# Shaping a minibinder for 5-formyltetrahydrofolate cyclo-ligase

A phenylalanine on a loop of the target, 5-formyltetrahydrofolate cyclo-ligase, offers its ring to two helices of a 68-residue minibinder. Every structure and binding effect described here is computed rather than measured.

Target sequence: MIRQRRRALTPEQQQEMGQQAATRMMTYPPVVMAPGLHTVAVFLSFDGELDTQPLIEQLWRAGKRVYLPVLHPFSAGNLLFLNYHPQSELVMNKLKIHEPKLDVRDVLPLSRLDVLITPLVAFDEYGQRLGMGGGFYDRTLQNWQHYKMQPVGYAHDCQLVEKLPVEEWDIPLPAVVTPSKVWEW

Starting binder: SLSPKERYSLELIEEEFKIFGQELEKAKENGGSIAEVIEKFLKYMRWLGEDLYKLLNSDNPEDEEYFA

Computed backbone of the complex, before any changes:
């Protein structure tokens, strides 16, 4: 149901909501305006996800280094984060998703990640989220409070649900930004 | 003291060894093959080590700032 709502958005709605959400994220002080925050991991939108291209472009203009998730080649279910800049070469991975070509120079150690813009299928009013399955972001988010990274969900307003079941491996988020609102917990 | 590239390389290697430990623990908990985890890690570390070696021996003037 939620994915159907997300997929039903027109290209015009996606563009407008993407711009609105990007503006909101760029003015959210814990993410962009804090001094010393330089590295931001973002996802490339797929399957009607909130369009991240406006956010990526604004991050570049603000002098931030942007990173994209790539499947870890050794550890199934884990992610690497690779630098993404306007001249980056994108390749199609086995999931039919564009990702930067794997290059050791571009890999960002998690200890150096300042902000993690996190995709989700759904979230609730308590900060619980439903991911795409496989637990990729849950593994990245494990112990996030001991790293300097600040995770922030990035989703359409229609992905809000009343209540999600809590799973042991699901890591709740401290914040979610949608086109209309910043949710904080 | 370590150069920015050397520090970056160590941080990356340290994180990959943490992932290796996690994979070993998962195999232990789930009855998986420890030998298979080791074999996959060795293949991965050959690629990583070769590419980090090339990085450390490269002379790119932007590296000082990029890896700082």
């Amino acid at each position: 149901m939620i994915r159907q709502r997300r997929r039903a958005l027109t290209p015009e709605q996606q563009q407008e909501m993407g711009q609105q959400a990007a503006t909101r994220m760029m003015t959210y002080p814990p993410v962009v305006m804090a001094p010393g925050l330089h590295t931001v991991a973002v996802f490339l939108s797929f399957d009607g996800e909130l369009d991240t291209q406006p956010l990526i472009e604004q991050l570049w203009r603000a002098g931030k280094r942007v990173y994209l998730p790539v499947l870890h080649p050794f550890s199934a279910g884990n992610l690497l984060f690779l630098n993404y800049h306007p001249q980056s070469e994108l390749v199609m991975n086995k999931l039919k998703i564009h990702e930067p070509k794997l290059d050791v120079r571009d890999v960002l150690p998690l200890s150096r990640l300042d902000v993690l813009i996190t995709p989700l299928v759904a979230f609730d009013e308590y900060g619980q989220r439903l991911g795409m399955g496989g637990g990729f972001y849950d593994r990245t988010l494990q112990n996030w409070q001991h790293y300097k990274m600040q995770p922030v969900g990035y989703a359409h307003d229609c992905q809000l649900v009343e209540k999600l079941p809590v799973e042991e491996w699901d890591i709740p988020l401290p914040a979610v930004v949608t086109p209309s609102k910043v949710w904080e917990w | 003291s370590l150069s920015p590239k050397e520090r970056y390389s160590l941080e990356l290697i340290e994180e990959e060894f943490k992932i290796f430990g996690q994979e070993l623990e998962k195999a232990k908990e789930n009855g998986g093959s420890i030998a298979e985890v080791i074999e996959k890690f060795l293949k991965y570390m050959r690629w990583l080590g070769e590419d980090l070696y090339k990085l450390l021996n490269s002379d790119n003037p932007e590296d000082e700032e990029y890896f700082a």

That ring is target Phe74. The binder's first two helices also meet the target's stretch from Val104 to Arg112, while its third reaches target Arg65, Arg105 and Arg112. All replacements are in the binder. Each design is built on, and compared with, the current lead, initially the starting binder.

## The stretch from target Val104 to Arg112

Is binding impaired by changing asparagine 60 to leucine? Not at all; it is predicted to improve, and this design becomes the current lead. Both side chains only graze target Arg105 from a binder loop, so the contacts do not explain the gain.

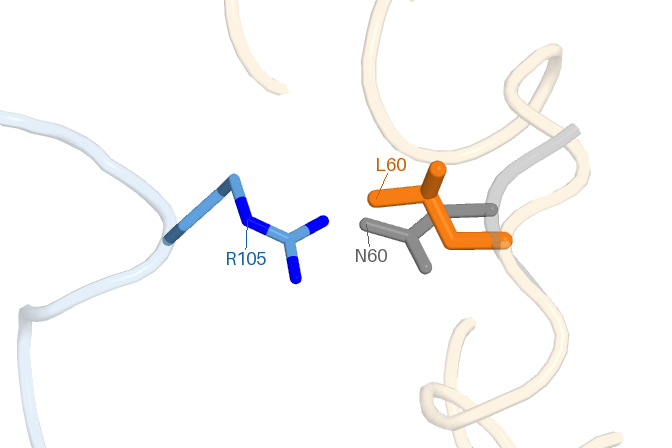
Asparagine 60 to leucine beside target Arg105, with the old side chain gray, the new one orange and the target blue. Dashes in these pictures mark polar contacts in a single prediction; only those that persist from model to model count as bonds in the text.

Does changing glutamate 11 to methionine, glutamate 23 to arginine and phenylalanine 41 to leucine tighten or loosen binding? Predicted binding is far looser. In the lead, binder Glu11 forms a salt bridge with target Arg112, Glu23 hydrogen-bonds to target Ser75, and Phe41 rests against target Phe74. The new design cannot be placed reliably, so its contacts are unknown.

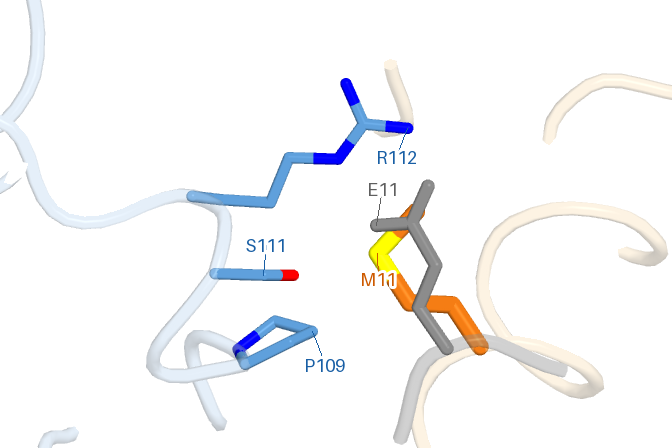
Glutamate 11 to methionine, with target Pro109, Ser111 and Arg112.

Would skipping tyrosine 8 to arginine with lysine 40 to methionine mean missing a better binder? No, predicted binding declines. On helix 1, Tyr8 hydrogen-bonds to the target backbone at Val104 and Val107. Arginine bonds at Arg105 and Val107 instead, and brings positive charge near target arginines, which may be unfavorable. Binder Met40 still meets target Phe74, but binder Asp63 loses its salt bridge to target Arg105.

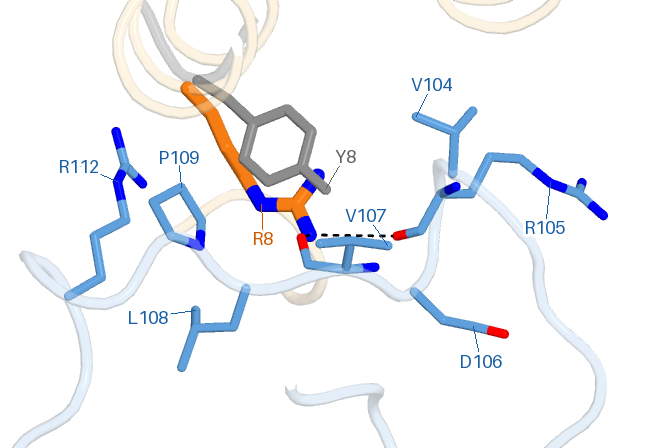
Tyrosine 8 to arginine, with target Val104, Arg105, Val107, Pro109 and Arg112.

Does binding suffer on changing tyrosine 8 to glutamate and leucine 60 to aspartate? Yes, it is predicted to suffer badly. Binder Glu8 gains a salt bridge to target Arg112 but gives up tyrosine's bonds to the target backbone, while Asp60 makes no lasting contact. A charged carboxylate cannot donate hydrogen bonds, which may matter here, although the loop replacement could also contribute.

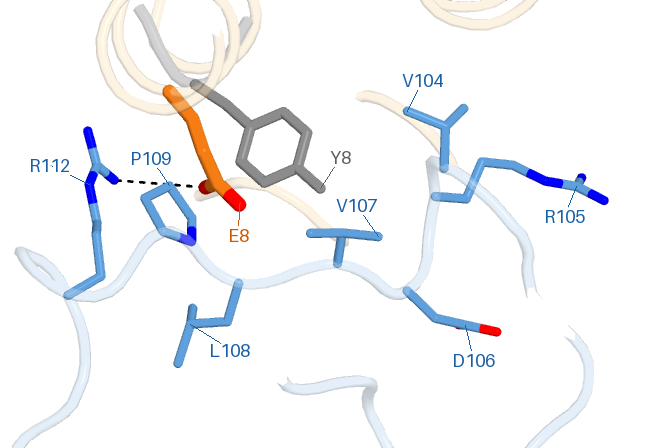
Tyrosine 8 to glutamate, with target Val104, Val107, Pro109 and Arg112.

Is the target held more tightly or more loosely after leucine 12 to valine and aspartate 51 to isoleucine? Far more loosely, by prediction. Binder residue 12 shifts from target Val107 to Pro109, and residue 51 almost loses touch with target Val104. Both new side chains branch close to the backbone, which may suit these helical positions poorly.

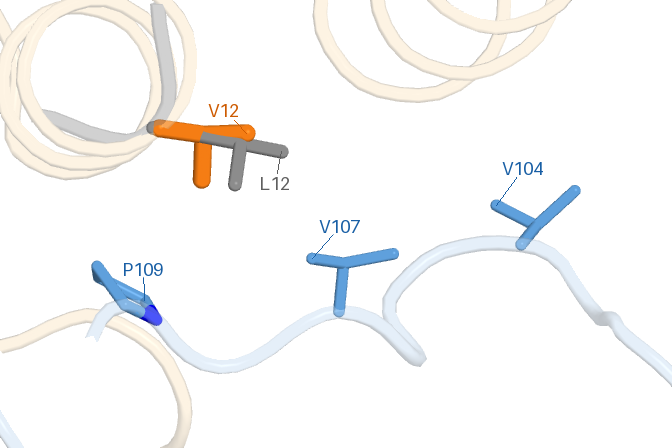
Leucine 12 to valine, with target Val104, Val107 and Pro109.

## From target Ser75 and Arg139 across to Val104

Would passing over glutamate 16 to alanine, glutamine 22 to glutamate and glutamate 23 to aspartate cost us a better binder? Yes, this design is predicted to bind better and becomes the current lead. Binder Glu22 and Asp23, on helix 1, both form new salt bridges with target Arg139, and Asp23 preserves the hydrogen bond to target Ser75. Binder Ala16 gives up a bond to target His72. The charge pairing plausibly outweighs that loss, though no replacement is tested alone.

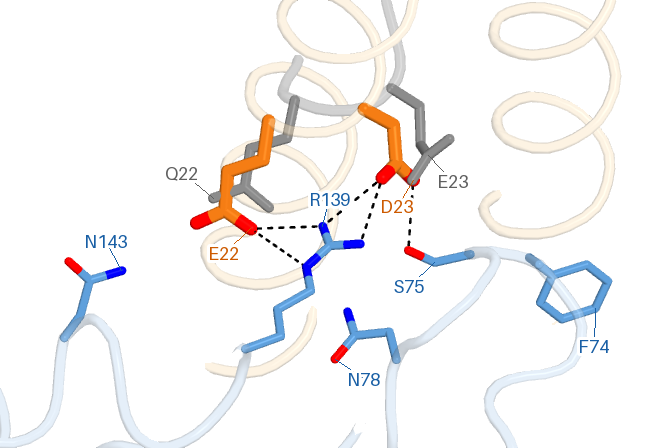
Glutamate 23 to aspartate and glutamine 22 to glutamate, with target Phe74, Ser75, Asn78 and Arg139.

Is binding weakened by tyrosine 8 to glutamine together with aspartate 23 to leucine? Yes, the predicted loss is large. The binder surrenders the ring that lies against target Val107, Pro109 and Arg112, along with the acid that engages target Ser75 and Arg139. No dependable bound arrangement emerges, perhaps because helix 1 is disturbed at both ends.

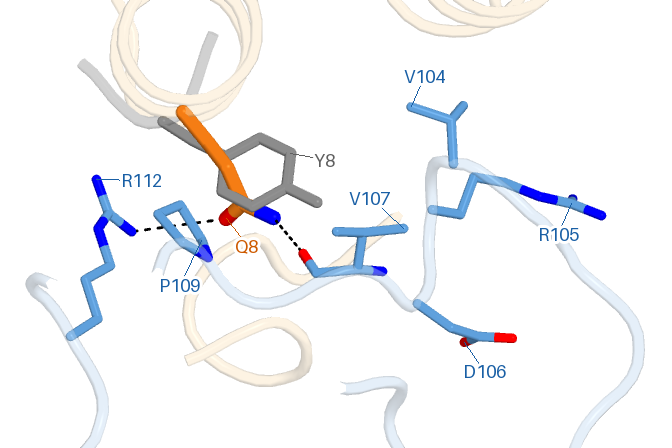
Tyrosine 8 to glutamine, with target Val104, Arg105, Val107 and Arg112.

Which way does binding move with aspartate 51 to glutamine and leucine 60 to asparagine? It is predicted to tighten, making this the current lead. On helix 2, Gln51 keeps the contact with target Val104 while removing a negative charge near target Asp103. Restoring binder Asn60 undoes an earlier gain and still only brushes target Arg105, so relief of repulsion at position 51 is the likelier explanation.

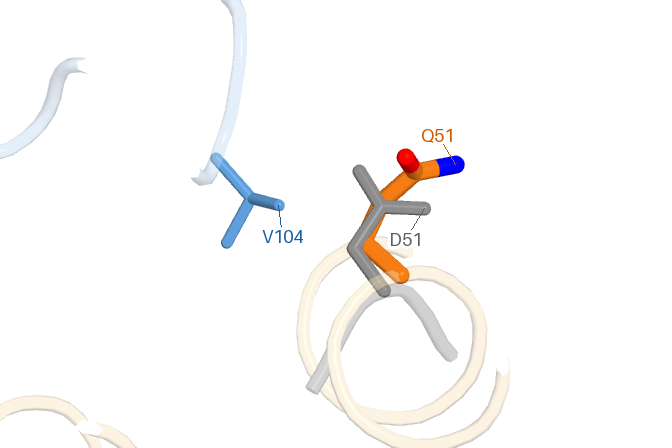
Aspartate 51 to glutamine, with target Val104.

Would leaving out leucine 55 to glycine mean overlooking a better binder? No, computed binding falls sharply. Binder Leu55 leans on target Arg105, whereas glycine has no side chain to offer and tends to destabilize helices. Binder Tyr66 also loses its hold on target Arg65. Since this replacement stands alone, the loss traces to position 55, probably through packing or helix stability.

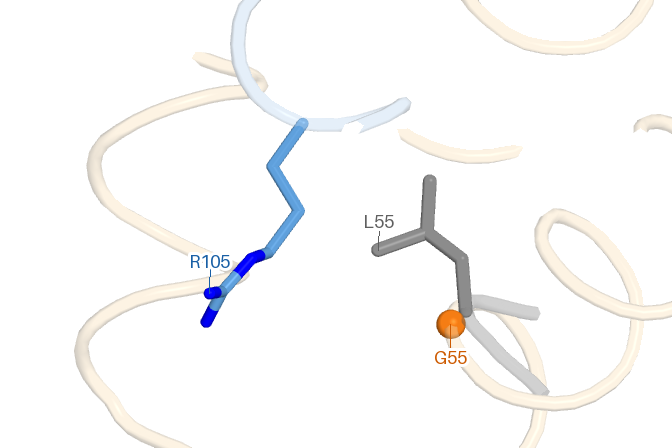
Leucine 55 to glycine, with target Arg105.

## Around target Phe74 and Arg139

Do lysine 18 to glutamate and aspartate 23 to leucine impair binding? Yes, severely, according to the prediction. Binder residue 18 loses its hydrogen bond to target Tyr147. Binder Leu23 lies against target Phe74 and Ser75 but cannot reproduce aspartate's hydrogen bond or its salt bridge to target Arg139. Nonpolar contact seems a poor substitute for these polar links.

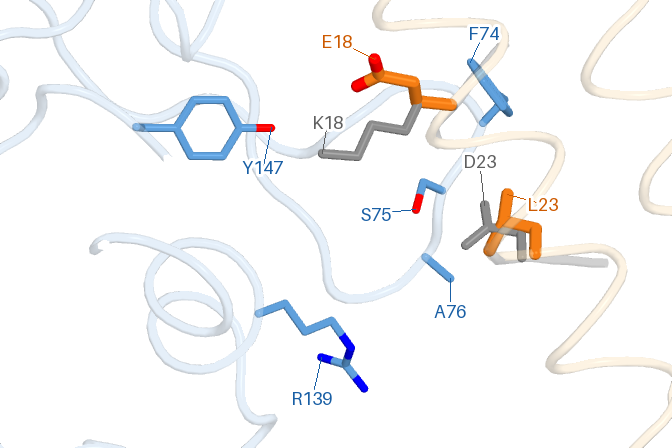
Aspartate 23 to leucine and lysine 18 to glutamate, with target Phe74, Ser75, Arg139 and Tyr147.

Is binding tighter or looser with glutamate 11 to aspartate, alanine 16 to arginine and asparagine 60 to alanine? Much looser, as modelled. Binder Asp11 keeps the salt bridge to target Arg112, and Ala60 loses only a marginal contact. Binder Arg16 hydrogen-bonds to the backbone of target Phe74, but binder Ile19 and Phe41 lose contact with that residue. The long arginine may disrupt the cluster around the ring.

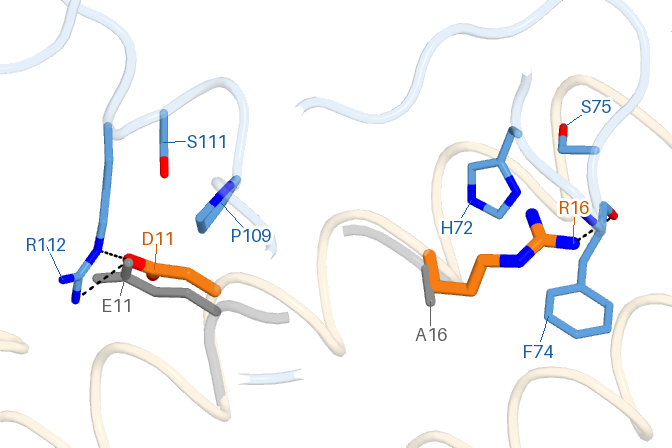
Glutamate 11 to aspartate and alanine 16 to arginine, with target Phe74, Pro109 and Arg112.

If we set aside lysine 26 to glutamine with lysine 40 to phenylalanine, do we miss a better binder? No, predicted binding is about the same, and the lead stays. Binder Gln26 removes a positive charge near target Arg139, and Phe40 meets target Phe74 as lysine does. Binder Ala16 and Ile19 slip off that ring, so gains and losses may cancel.

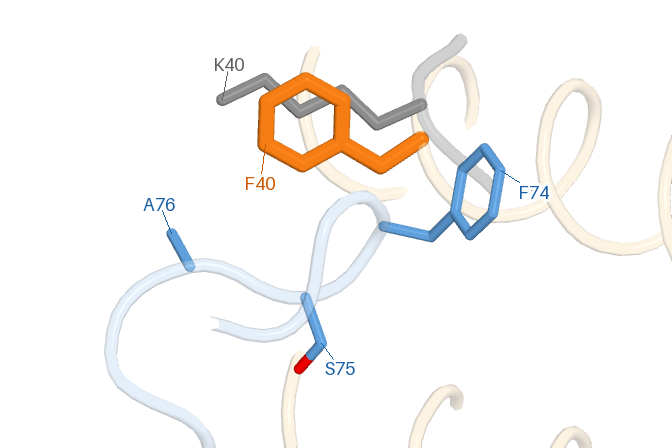
Lysine 40 to phenylalanine, with target Phe74, Ser75 and Ala76.

Is binding harmed by proline 4 to glutamine, alanine 16 to serine and leucine 52 to aspartate? Yes, it is predicted to be far weaker. Binder residue 4 stays at the fringe of target Arg112, and Ser16 still meets target Phe74. The clearest change is on helix 2, where Asp52 largely abandons leucine's contact with target Val104. A charge at this nonpolar spot is a likely, but unproven, cause.

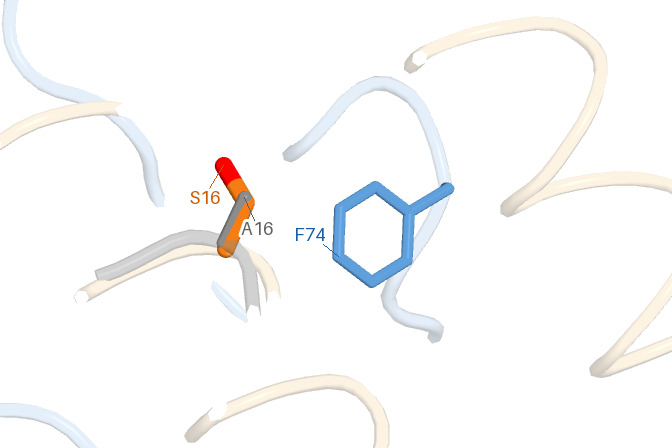
Alanine 16 to serine, with target Phe74.

Do arginine 7 to serine and lysine 26 to arginine strengthen or weaken binding? Neither; computed binding is much the same, so the lead is unchanged. Binder residue 7 only skims target Arg112 in either form. Binder Arg26 adds contact with target Arg139 but still sets one positive charge beside another.

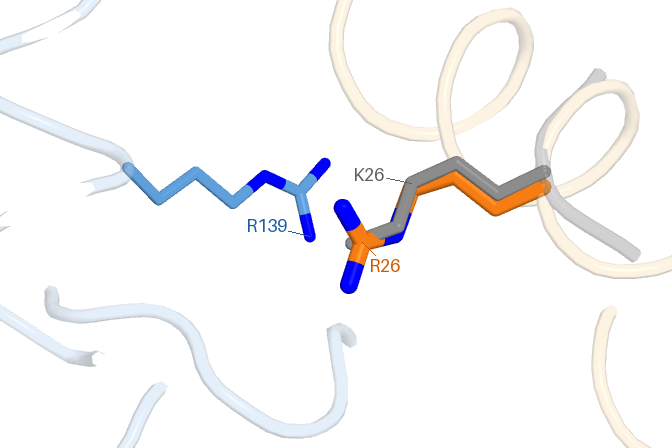
Lysine 26 to arginine, with target Arg139.

Would dropping phenylalanine 20 to aspartate with lysine 26 to phenylalanine forfeit a better binder? No, predicted binding declines steeply. Neither new side chain holds on to the target. Binder Ala16 and Ile19 leave target Phe74, and binder Glu22 loses its salt bridge to target Arg139. Although the lead's Phe20 hardly reaches target Phe74, it may support the helices around it.

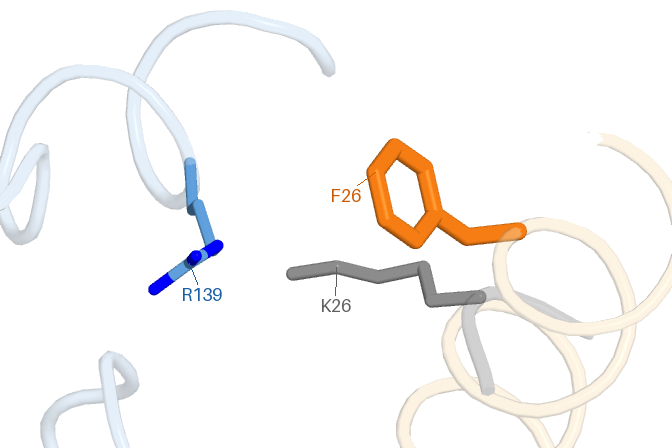
Lysine 26 to phenylalanine, with target Arg139.

Is binding reduced by isoleucine 19 to valine, aspartate 23 to glutamate and lysine 26 to aspartate? Yes, it is expected to weaken. Binder Val19 keeps target Phe74 but no longer reaches His72, and binder Ala16 leaves the ring. Binder Glu23 retains the links to target Ser75 and Arg139, while Asp26 forms no salt bridge. Looser packing may explain the decline.

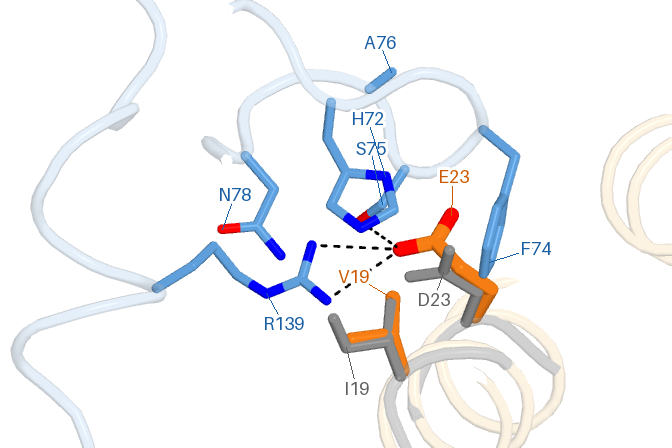
Aspartate 23 to glutamate and isoleucine 19 to valine, with target His72, Phe74, Ser75 and Arg139.

## The whole interface

The best design carries glutamate 16 to alanine, glutamine 22 to glutamate, glutamate 23 to aspartate and aspartate 51 to glutamine, with position 60 back to asparagine. It is predicted to bind far better than the starting binder, through a confidently modelled interface.

Final binder: SLSPKERYSLELIEEAFKIFGEDLEKAKENGGSIAEVIEKFLKYMRWLGEQLYKLLNSDNPEDEEYFA

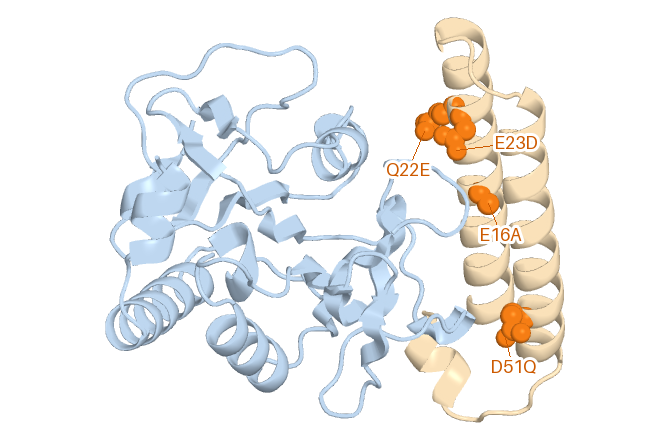
The final complex, with the target pale blue, the binder pale orange and side chains that differ from the start as orange spheres.

Along the target's Val104 to Arg112 stretch, the predictions favor a binder with tyrosine at 8 to bond to the backbone, leucines at 12, 52 and 55 for packing, an acid at 11 and neutral glutamine at 51. Around target Phe74, they favor a small residue at binder position 16 within a cluster of Ile19, Phe20, Phe41 and Tyr44. Acids at binder positions 22 and 23 suit target Arg139, and binder Lys18 reaches target Tyr147. Binder positions 7, 26 and 40 tolerate some change.

The predictions disfavor glycine at 55 most directly. With less certainty, because the replacements come in groups, they also disfavor losing Tyr8, acids at 20 or 52, arginine at 16, and leucine or arginine at 23.